# A nanobody against a DUF2789 protein from Ketobacter

The target was a DUF2789 domain-containing protein from Ketobacter, or possibly one domain of it. The site was a mostly helical surface, formed largely by its C-terminal portion.

Target sequence: MDSVYYSMCNLFKQLGLPNEPENIDEFIAQHRDLSNGTSIEQAPFWNDSQSQFLKSAIDEDSEWCEAVDQLDARLRY

Starting nanobody (VHH): QVQLQESGGGLVQPGGSLRLSCSASGSGFRVSRMGWYRQALGKQRELVANIRRGGNAKYIDSVKGRFTISRDNAKNMVYLQMNSLKPEDTAVYFCNAEVIRLTPDGYLGDYWGQGTQVTVSS

Modelled complex:
Amino acid sequence: MDSVYYSMCNLFKQLGLPNEPENIDEFIAQHRDLSNGTSIEQAPFWNDSQSQFLKSAIDEDSEWCEAVDQLDARLRY
Amino acid sequence: QVQLQESGGGLVQPGGSLRLSCSASGSGFRVSRMGWYRQALGKQRELVANIRRGGNAKYIDSVKGRFTISRDNAKNMVYLQMNSLKPEDTAVYFCNAEVIRLTPDGYLGDYWGQGTQVTVSS
Repeated sequence: MDSVYYSMCNLFKQLGLPNEPENIDEFIAQHRDLSNGTSIEQAPFWNDSQSQFLKSAIDEDSEWCEAVDQLDARLRY
Repeated sequence: QVQLQESGGGLVQPGGSLRLSCSASGSGFRVSRMGWYRQALGKQRELVANIRRGGNAKYIDSVKGRFTISRDNAKNMVYLQMNSLKPEDTAVYFCNAEVIRLTPDGYLGDYWGQGTQVTVSS
């Protein structure tokens, strides 16, 4: 399986968000204070489609999980 | 620092079995995908199997049905059960872990063990 497809940039593209490195950094800076008590898919800044995509990726242990884990870590720092 | 330590290699007859183990130790990181690669003499290192954090595993065709990868997330351990071993399985086996550092940049990096020799001969 080619892990390059399941990169952070492609995750943002899949979520319908600007996906250049600068856009990703700005998104993370804007939302960084995500509480440790809030699951990433339940964060208030997602729309319903984004939340459901993330929840499905986690629940199904999909190949997106590595990118989702990276985003999760960066949002909570 | 992340440290990977392998065990379980050895000499075995064709048709025999071995179980490899690898532990990831250290602090300040989250382990994502873990896996096993092998390198036979004179050949390039190749993937054998990997397993995602939730337990979904993938195998190369030549080991399907004979090898089983598993992991224990609480202990940061990965295992490779190797059954019905063939001389073609002779190689140094390397543990691999993809690791997310708990830092502002969330760096994802690959870490490797030093390898354990598996030899299948009559």

Nothing here was made or measured; both structures and binding outcomes were computed. Numbering is sequential along each chain, not by an antibody scheme. All mutations were in the binder, each variant being built on and compared with the best so far, the working design.

## 1. p.Ile100Lys

The starting nanobody had no reliable pose, so CDR3 residue Ile100 had no assignable partners. The model classed p.Ile100Lys as affinity-reducing, and it was dropped. The pose remained uncertain, leaving no structural explanation.

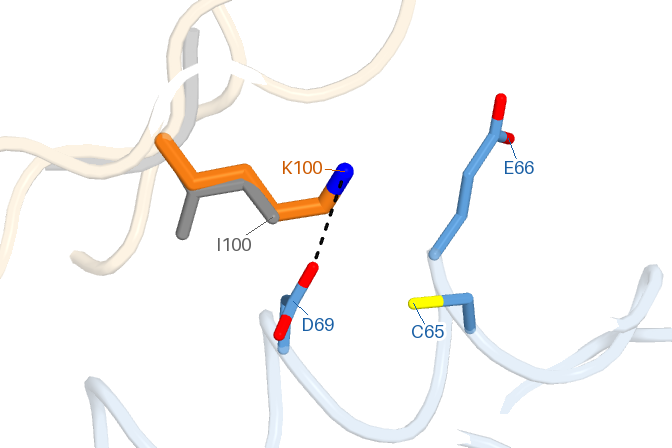
p.Ile100Lys near target Cys65, Glu66 and Asp69, with the old side chain gray, the new one orange and target residues blue. Here and below, any dashes link polar atoms that lie close in one sampled model; the text counts only contacts that most of the models share.

## 2. p.Leu102Tyr/p.Leu108Ile

Neither CDR3 leucine had known contacts. The binder bearing p.Leu102Tyr/p.Leu108Ile was predicted to stick less well than the working design, and was discarded. It still lacked a dependable pose, and the two effects could not be separated.

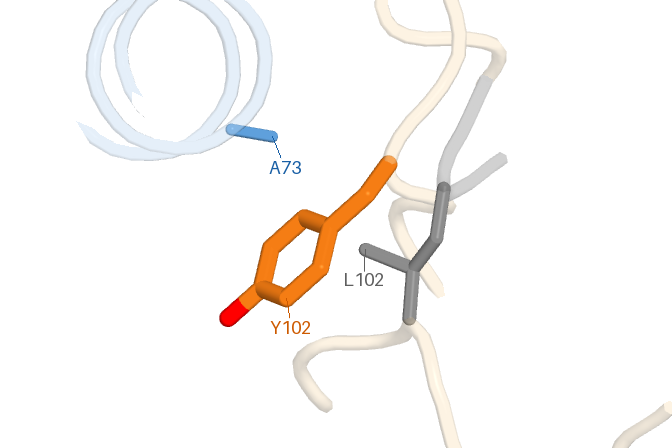
p.Leu102Tyr beside target Ala73.

## 3. p.Lys58Leu/p.Gly106Glu

Lys58 in CDR2 and Gly106 in CDR3 likewise had no established partners. With p.Lys58Leu/p.Gly106Glu, modelled binding dropped, so the starting sequence stayed. No trustworthy pose emerged to show why.

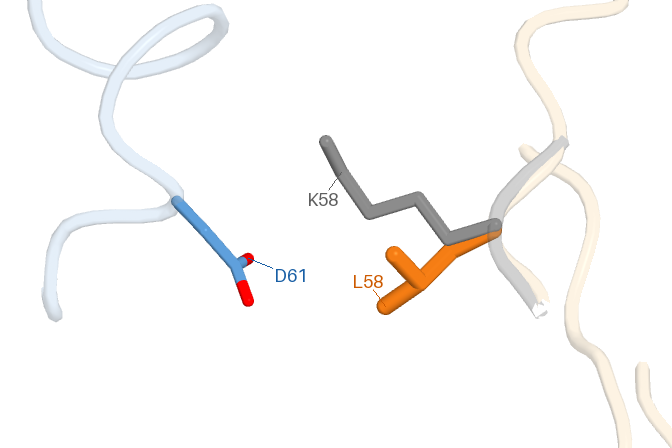
p.Lys58Leu near target Asp61.

## 4. p.Glu98Arg/p.Leu102Tyr

Glu98 and Leu102, both in CDR3, had no defined contacts. With p.Glu98Arg/p.Leu102Tyr, the binder was expected to bind more avidly, and it became the working design. A credible pose appeared, with Arg98 salt-bridged to target Glu66 and Tyr102 resting on target Ala73. Removing a carboxylate from an acidic neighborhood plausibly helped, although neither mutation was tried alone.

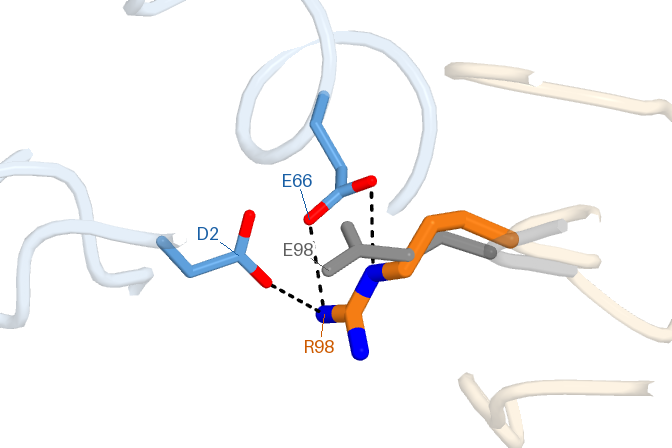
p.Glu98Arg with target Asp2 and Glu66.

## 5. p.Arg30Leu

Arg30 in CDR1 formed salt bridges with target Asp69 and Asp72, but also lay near the target's positive Arg76. The mutation p.Arg30Leu was predicted to enhance affinity and was carried forward.

Leu30 packed against the same aspartates. The binder's Ser32 moved its hydrogen bond from target Glu66 to Asp69, its Arg53 gained a salt bridge to Asp72, and its Arg52 exchanged a backbone hydrogen bond with Asp61 for a salt bridge. Leucine probably preserved the packing while relieving repulsion and freeing Asp72 for Arg53.

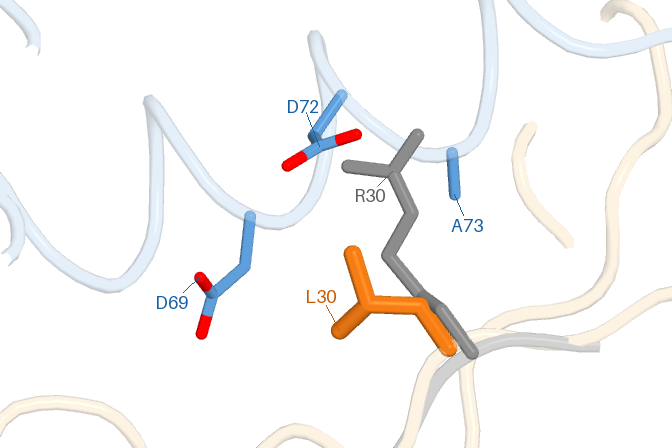
p.Arg30Leu with target Asp69, Asp72 and Ala73.

## 6. p.Ser32Thr

Ser32 in CDR1 was hydrogen-bonded to target Asp69. The binder bearing p.Ser32Thr was predicted to stick far less well and was rejected.

Thr32 bonded to target Glu66 instead. The binder's Leu30 and Arg53 lost target Asp72, and its Ile100 lost Ala73, despite new contacts elsewhere, including the target's N-terminus. The extra methyl group may have pushed the loop out of register.

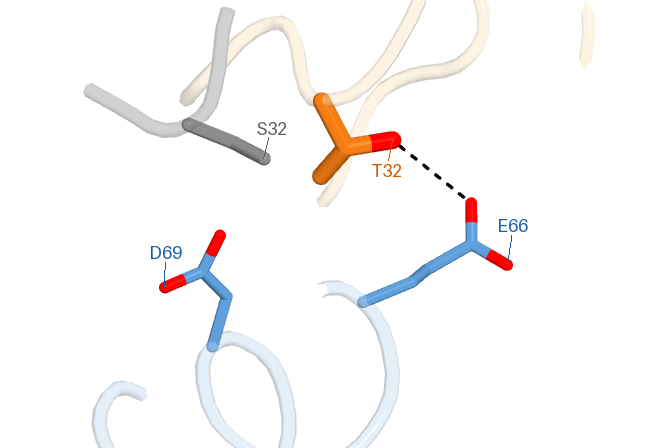
p.Ser32Thr with target Glu66 and Asp69.

## 7. p.Arg53Ile/p.Thr103Glu

Arg53 in CDR2 paired with target Asp69 and Asp72, while Thr103 in CDR3 only grazed target Ala73, Arg74 and Tyr77. With p.Arg53Ile/p.Thr103Glu, computed binding fell sharply, and neither was kept.

Ile53 lay against target Asp72, and Glu103 merely brushed Arg74. The pose shifted, moving the binder's Leu30 from the aspartates onto Ala73. Losing Arg53's salt bridges was a likely cause, though Glu103 could have contributed.

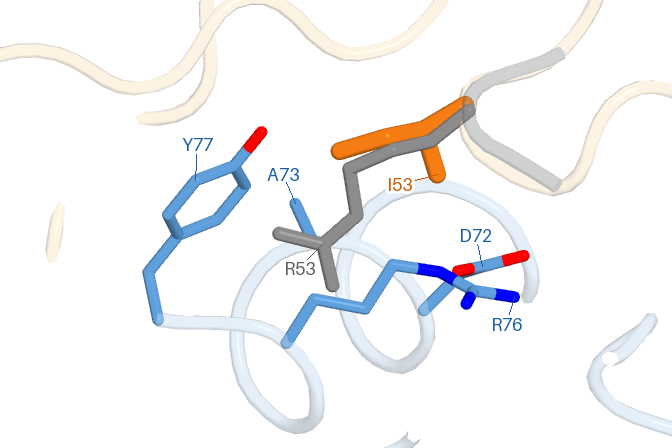
p.Arg53Ile with target Asp72, Ala73, Arg76 and Tyr77.

## 8. p.Leu30Thr

Leu30 lay against target Asp69 and Asp72. With p.Leu30Thr, the binder was expected to bind much less avidly, so leucine stayed. Thr30 made no lasting contact, and the gains at binder Ser32, Arg52 and Arg53 that had accompanied leucine were reversed. Threonine was probably too short to seat the loop.

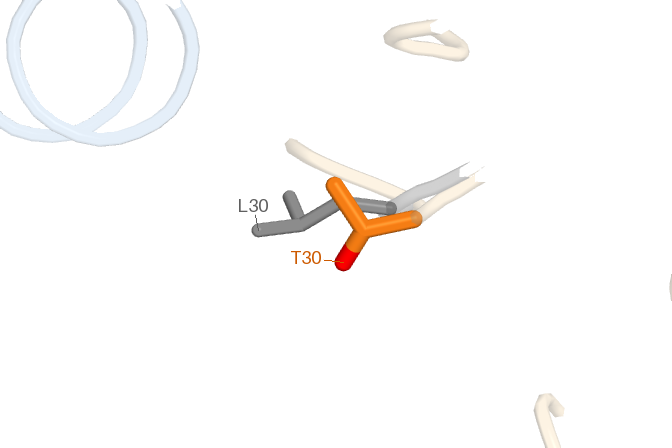
p.Leu30Thr, with no target residue near enough to draw.

## 9. p.Leu30Phe

The same leucine, packed on target Asp69 and Asp72, was exchanged for an aromatic residue. The model classed p.Leu30Phe as strongly affinity-reducing, and it was dropped. No reliable pose remained. Hydrophobicity alone seemed insufficient here, perhaps because a rigid ring could not fit where leucine did.

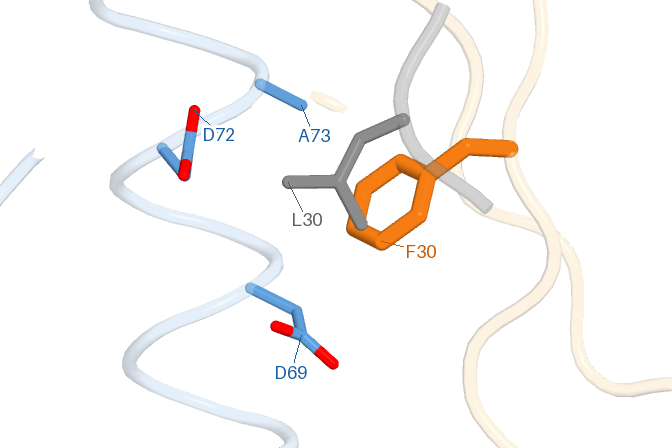
p.Leu30Phe with target Asp69, Asp72 and Ala73.

## 10. p.Arg52His

Arg52 in CDR2 made a salt bridge with target Asp61. The binder bearing p.Arg52His was predicted to stick far better and became the working design.

His52 nestled against target Ile58, Asp61, Cys65 and Asp69, hydrogen-bonding to Asp69, while the binder's Arg33 took over the salt bridge to Asp61. The compact polar ring apparently filled this partly hydrophobic, partly acidic patch without costing the interface an ion pair.

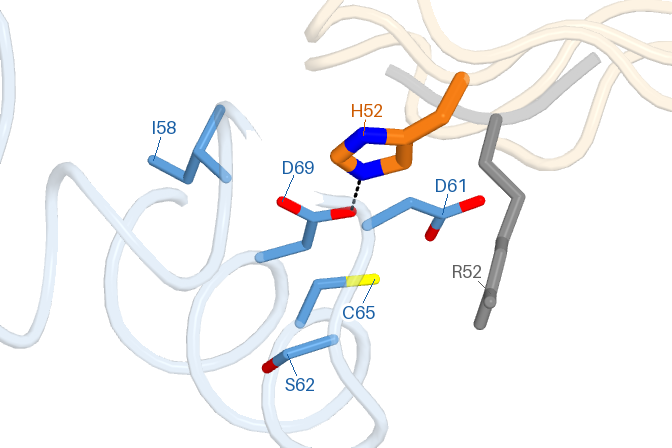
p.Arg52His with target Ile58, Asp61, Ser62, Cys65 and Asp69.

## 11. p.Pro104Phe

Pro104 in CDR3 rested on target Tyr77, with its backbone hydrogen-bonded to target Arg74. With p.Pro104Phe, modelled binding held roughly steady, and proline was retained. Phe104 kept both interactions and also reached target Asp25 and Ile28. The shared backbone bond may have mattered more than the added surface.

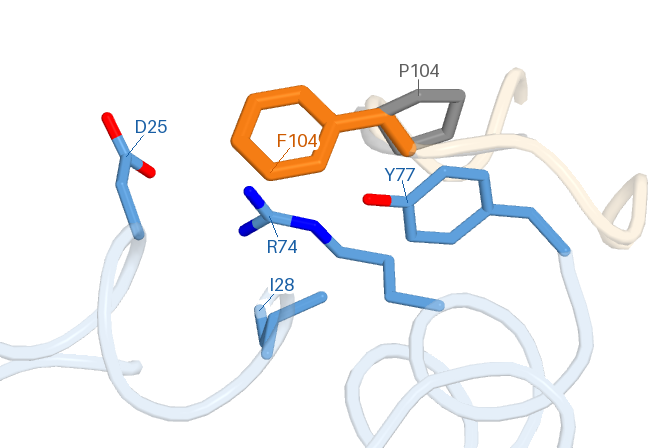
p.Pro104Phe with target Asp25, Ile28, Arg74 and Tyr77.

## 12. p.Arg33Lys

Arg33 in CDR1 was paired with target Asp61. With p.Arg33Lys, the binder was expected to bind less avidly, so arginine stayed. Lys33 kept the salt bridge, so the contacts did not explain the loss; arginine's broader guanidinium group may engage the carboxylate better.

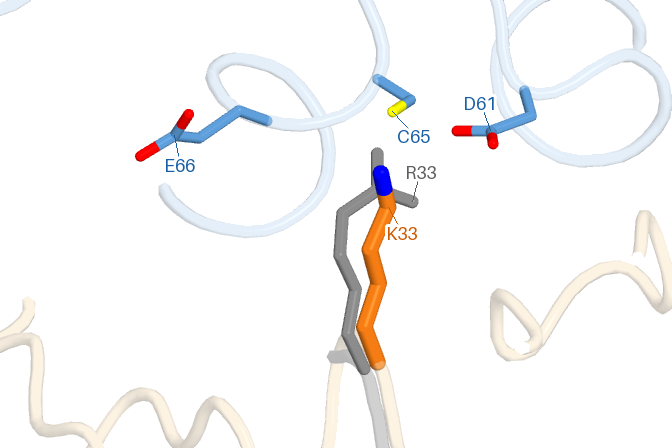
p.Arg33Lys with target Asp61, Cys65 and Glu66.

## 13. p.Asp105Trp

Asp105 in CDR3 only skimmed target Gln70 and Arg74. The mutation p.Asp105Trp was predicted to be about affinity-neutral and was not adopted. Trp105 touched the same residues just as lightly, suggesting that its bulk went unused in this setting.

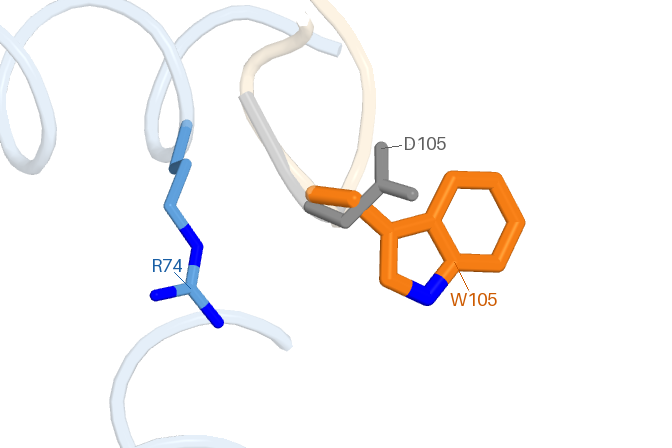
p.Asp105Trp beside target Arg74.

## 14. p.Arg98Thr

Arg98 held a salt bridge to target Glu66. The binder bearing p.Arg98Thr was predicted to stick about as well as the working design, which was kept. Thr98 had no persistent contact, so the bridge seemed dispensable by now. Any earlier benefit at this position may have come from removing glutamate.

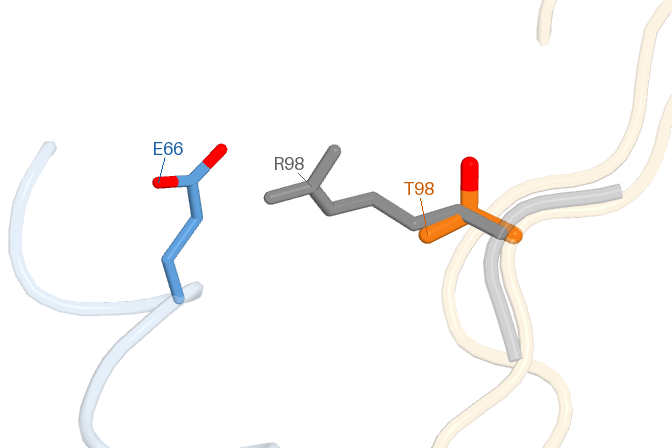
p.Arg98Thr near target Glu66.

## 15. p.Arg53His

Arg53 still bridged target Asp69 and Asp72. With p.Arg53His, computed binding dropped steeply, and the variant was discarded. His53 scarcely reached Asp72. This single mutation supported the inference from variant 7 that the position needed arginine's length and charge.

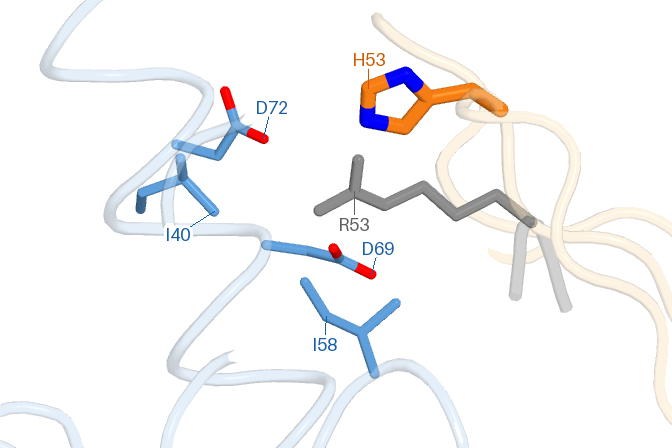
p.Arg53His with target Ile40, Ile58, Asp69 and Asp72.

## 16. p.Tyr102Gln

Tyr102 lay across target Ala73 and Arg76. With p.Tyr102Gln, the binder was expected to bind much as before, and tyrosine remained. Gln102 covered the same residues, and the binder's Leu108 picked up target Glu66. An aromatic ring appeared unnecessary for this packing.

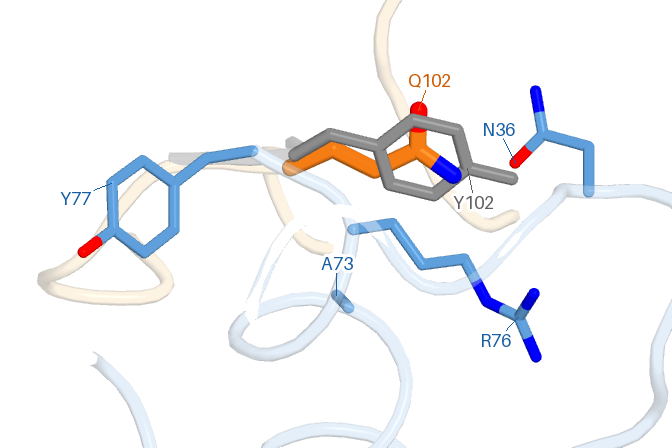
p.Tyr102Gln with target Asn36, Ala73, Arg76 and Tyr77.

## 17. p.Pro104Phe/p.Asp105Trp

Pro104 contacted target Arg74 and Tyr77, and Asp105 lightly touched target Gln70 and Arg74. The model classed p.Pro104Phe/p.Asp105Trp as strongly affinity-reducing, although each mutation alone had been near neutral. The pair was rejected.

Trp105 now packed on target Tyr5, Met8, Ile24, Ile28, Gln70 and Arg74. Phe104 kept the backbone bond but not Tyr77, and the binder's Tyr102 lost target Arg76. Adjacent bulky rings probably rearranged CDR3 at the expense of its existing fit.

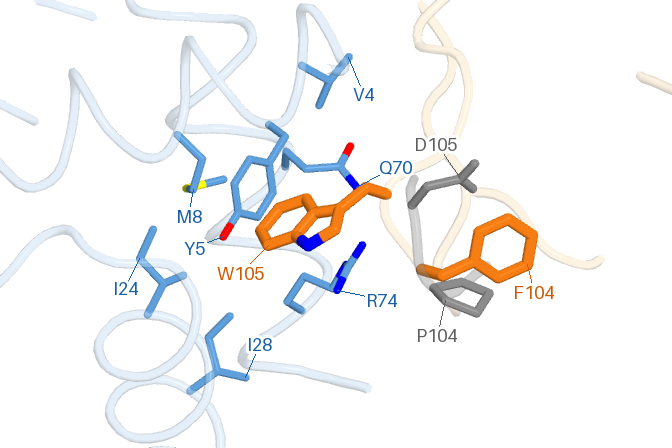
p.Pro104Phe/p.Asp105Trp with target Val4, Tyr5, Met8, Ile24, Ile28, Gln70 and Arg74.

## 18. p.Gly54Asn

Gly54 in CDR2 made glancing contact with target Ile58 and Asp59. The binder bearing p.Gly54Asn was predicted to stick far less well and was dropped. Its pose was unreliable, leaving the cause uncertain; there may have been no room for a side chain.

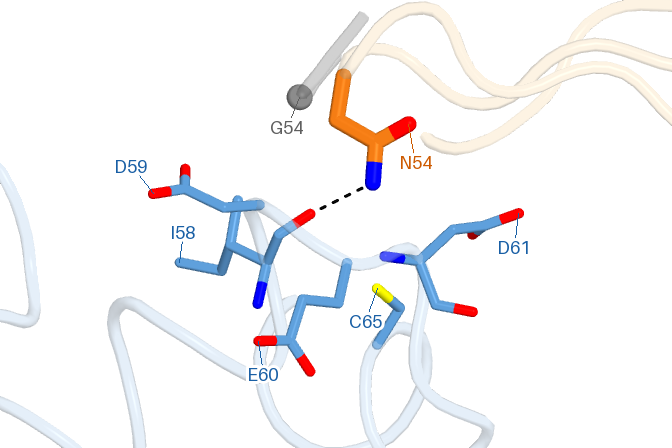
p.Gly54Asn with target Ile58, Asp59, Glu60, Asp61 and Cys65.

## The final design and what the target favors

Variant 10, carrying p.Arg30Leu/p.Arg52His/p.Glu98Arg/p.Leu102Tyr, was the best overall. It had a confidently modelled interface and was predicted to bind far better than the starting nanobody.

Final sequence: QVQLQESGGGLVQPGGSLRLSCSASGSGFLVSRMGWYRQALGKQRELVANIHRGGNAKYIDSVKGRFTISRDNAKNMVYLQMNSLKPEDTAVYFCNARVIRYTPDGYLGDYWGQGTQVTVSS

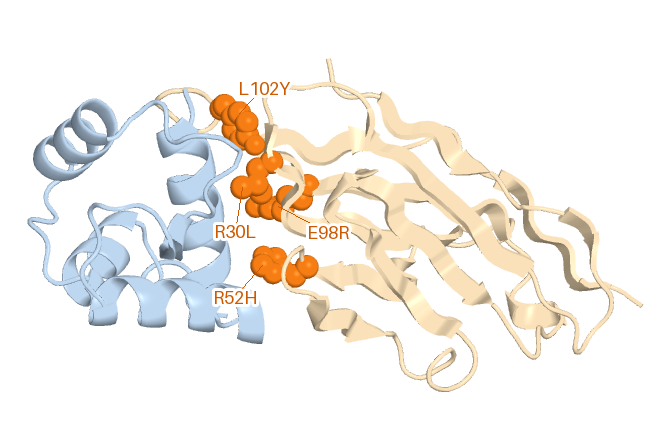
The final complex, with the target pale blue, the binder pale orange and the mutated side chains as orange spheres.

The predictions favored a close fit around target Asp61, Asp69 and Asp72. On the binder, that meant arginines at 33 and 53 for salt bridges, a small hydroxyl at 32 and histidine at 52 for hydrogen bonds to Asp69, leucine at 30 for packing, and glycine at 54. In CDR3, Ile100 packed on target Asp69, Gln70 and Ala73, while the backbones of Pro104 and Gly106 bonded to target Arg74 and Gln70, respectively. Binder positions 98, 102, 104 and 105 each tolerated the single replacement tried in the final design.

The predictions argued against adding positive charge indiscriminately to the binder, as at 30 or 100, despite the acidic site. They also disfavored threonine or phenylalanine at 30, extra bulk at 32 or 54, replacing either key arginine, and aromatic rings at both 104 and 105.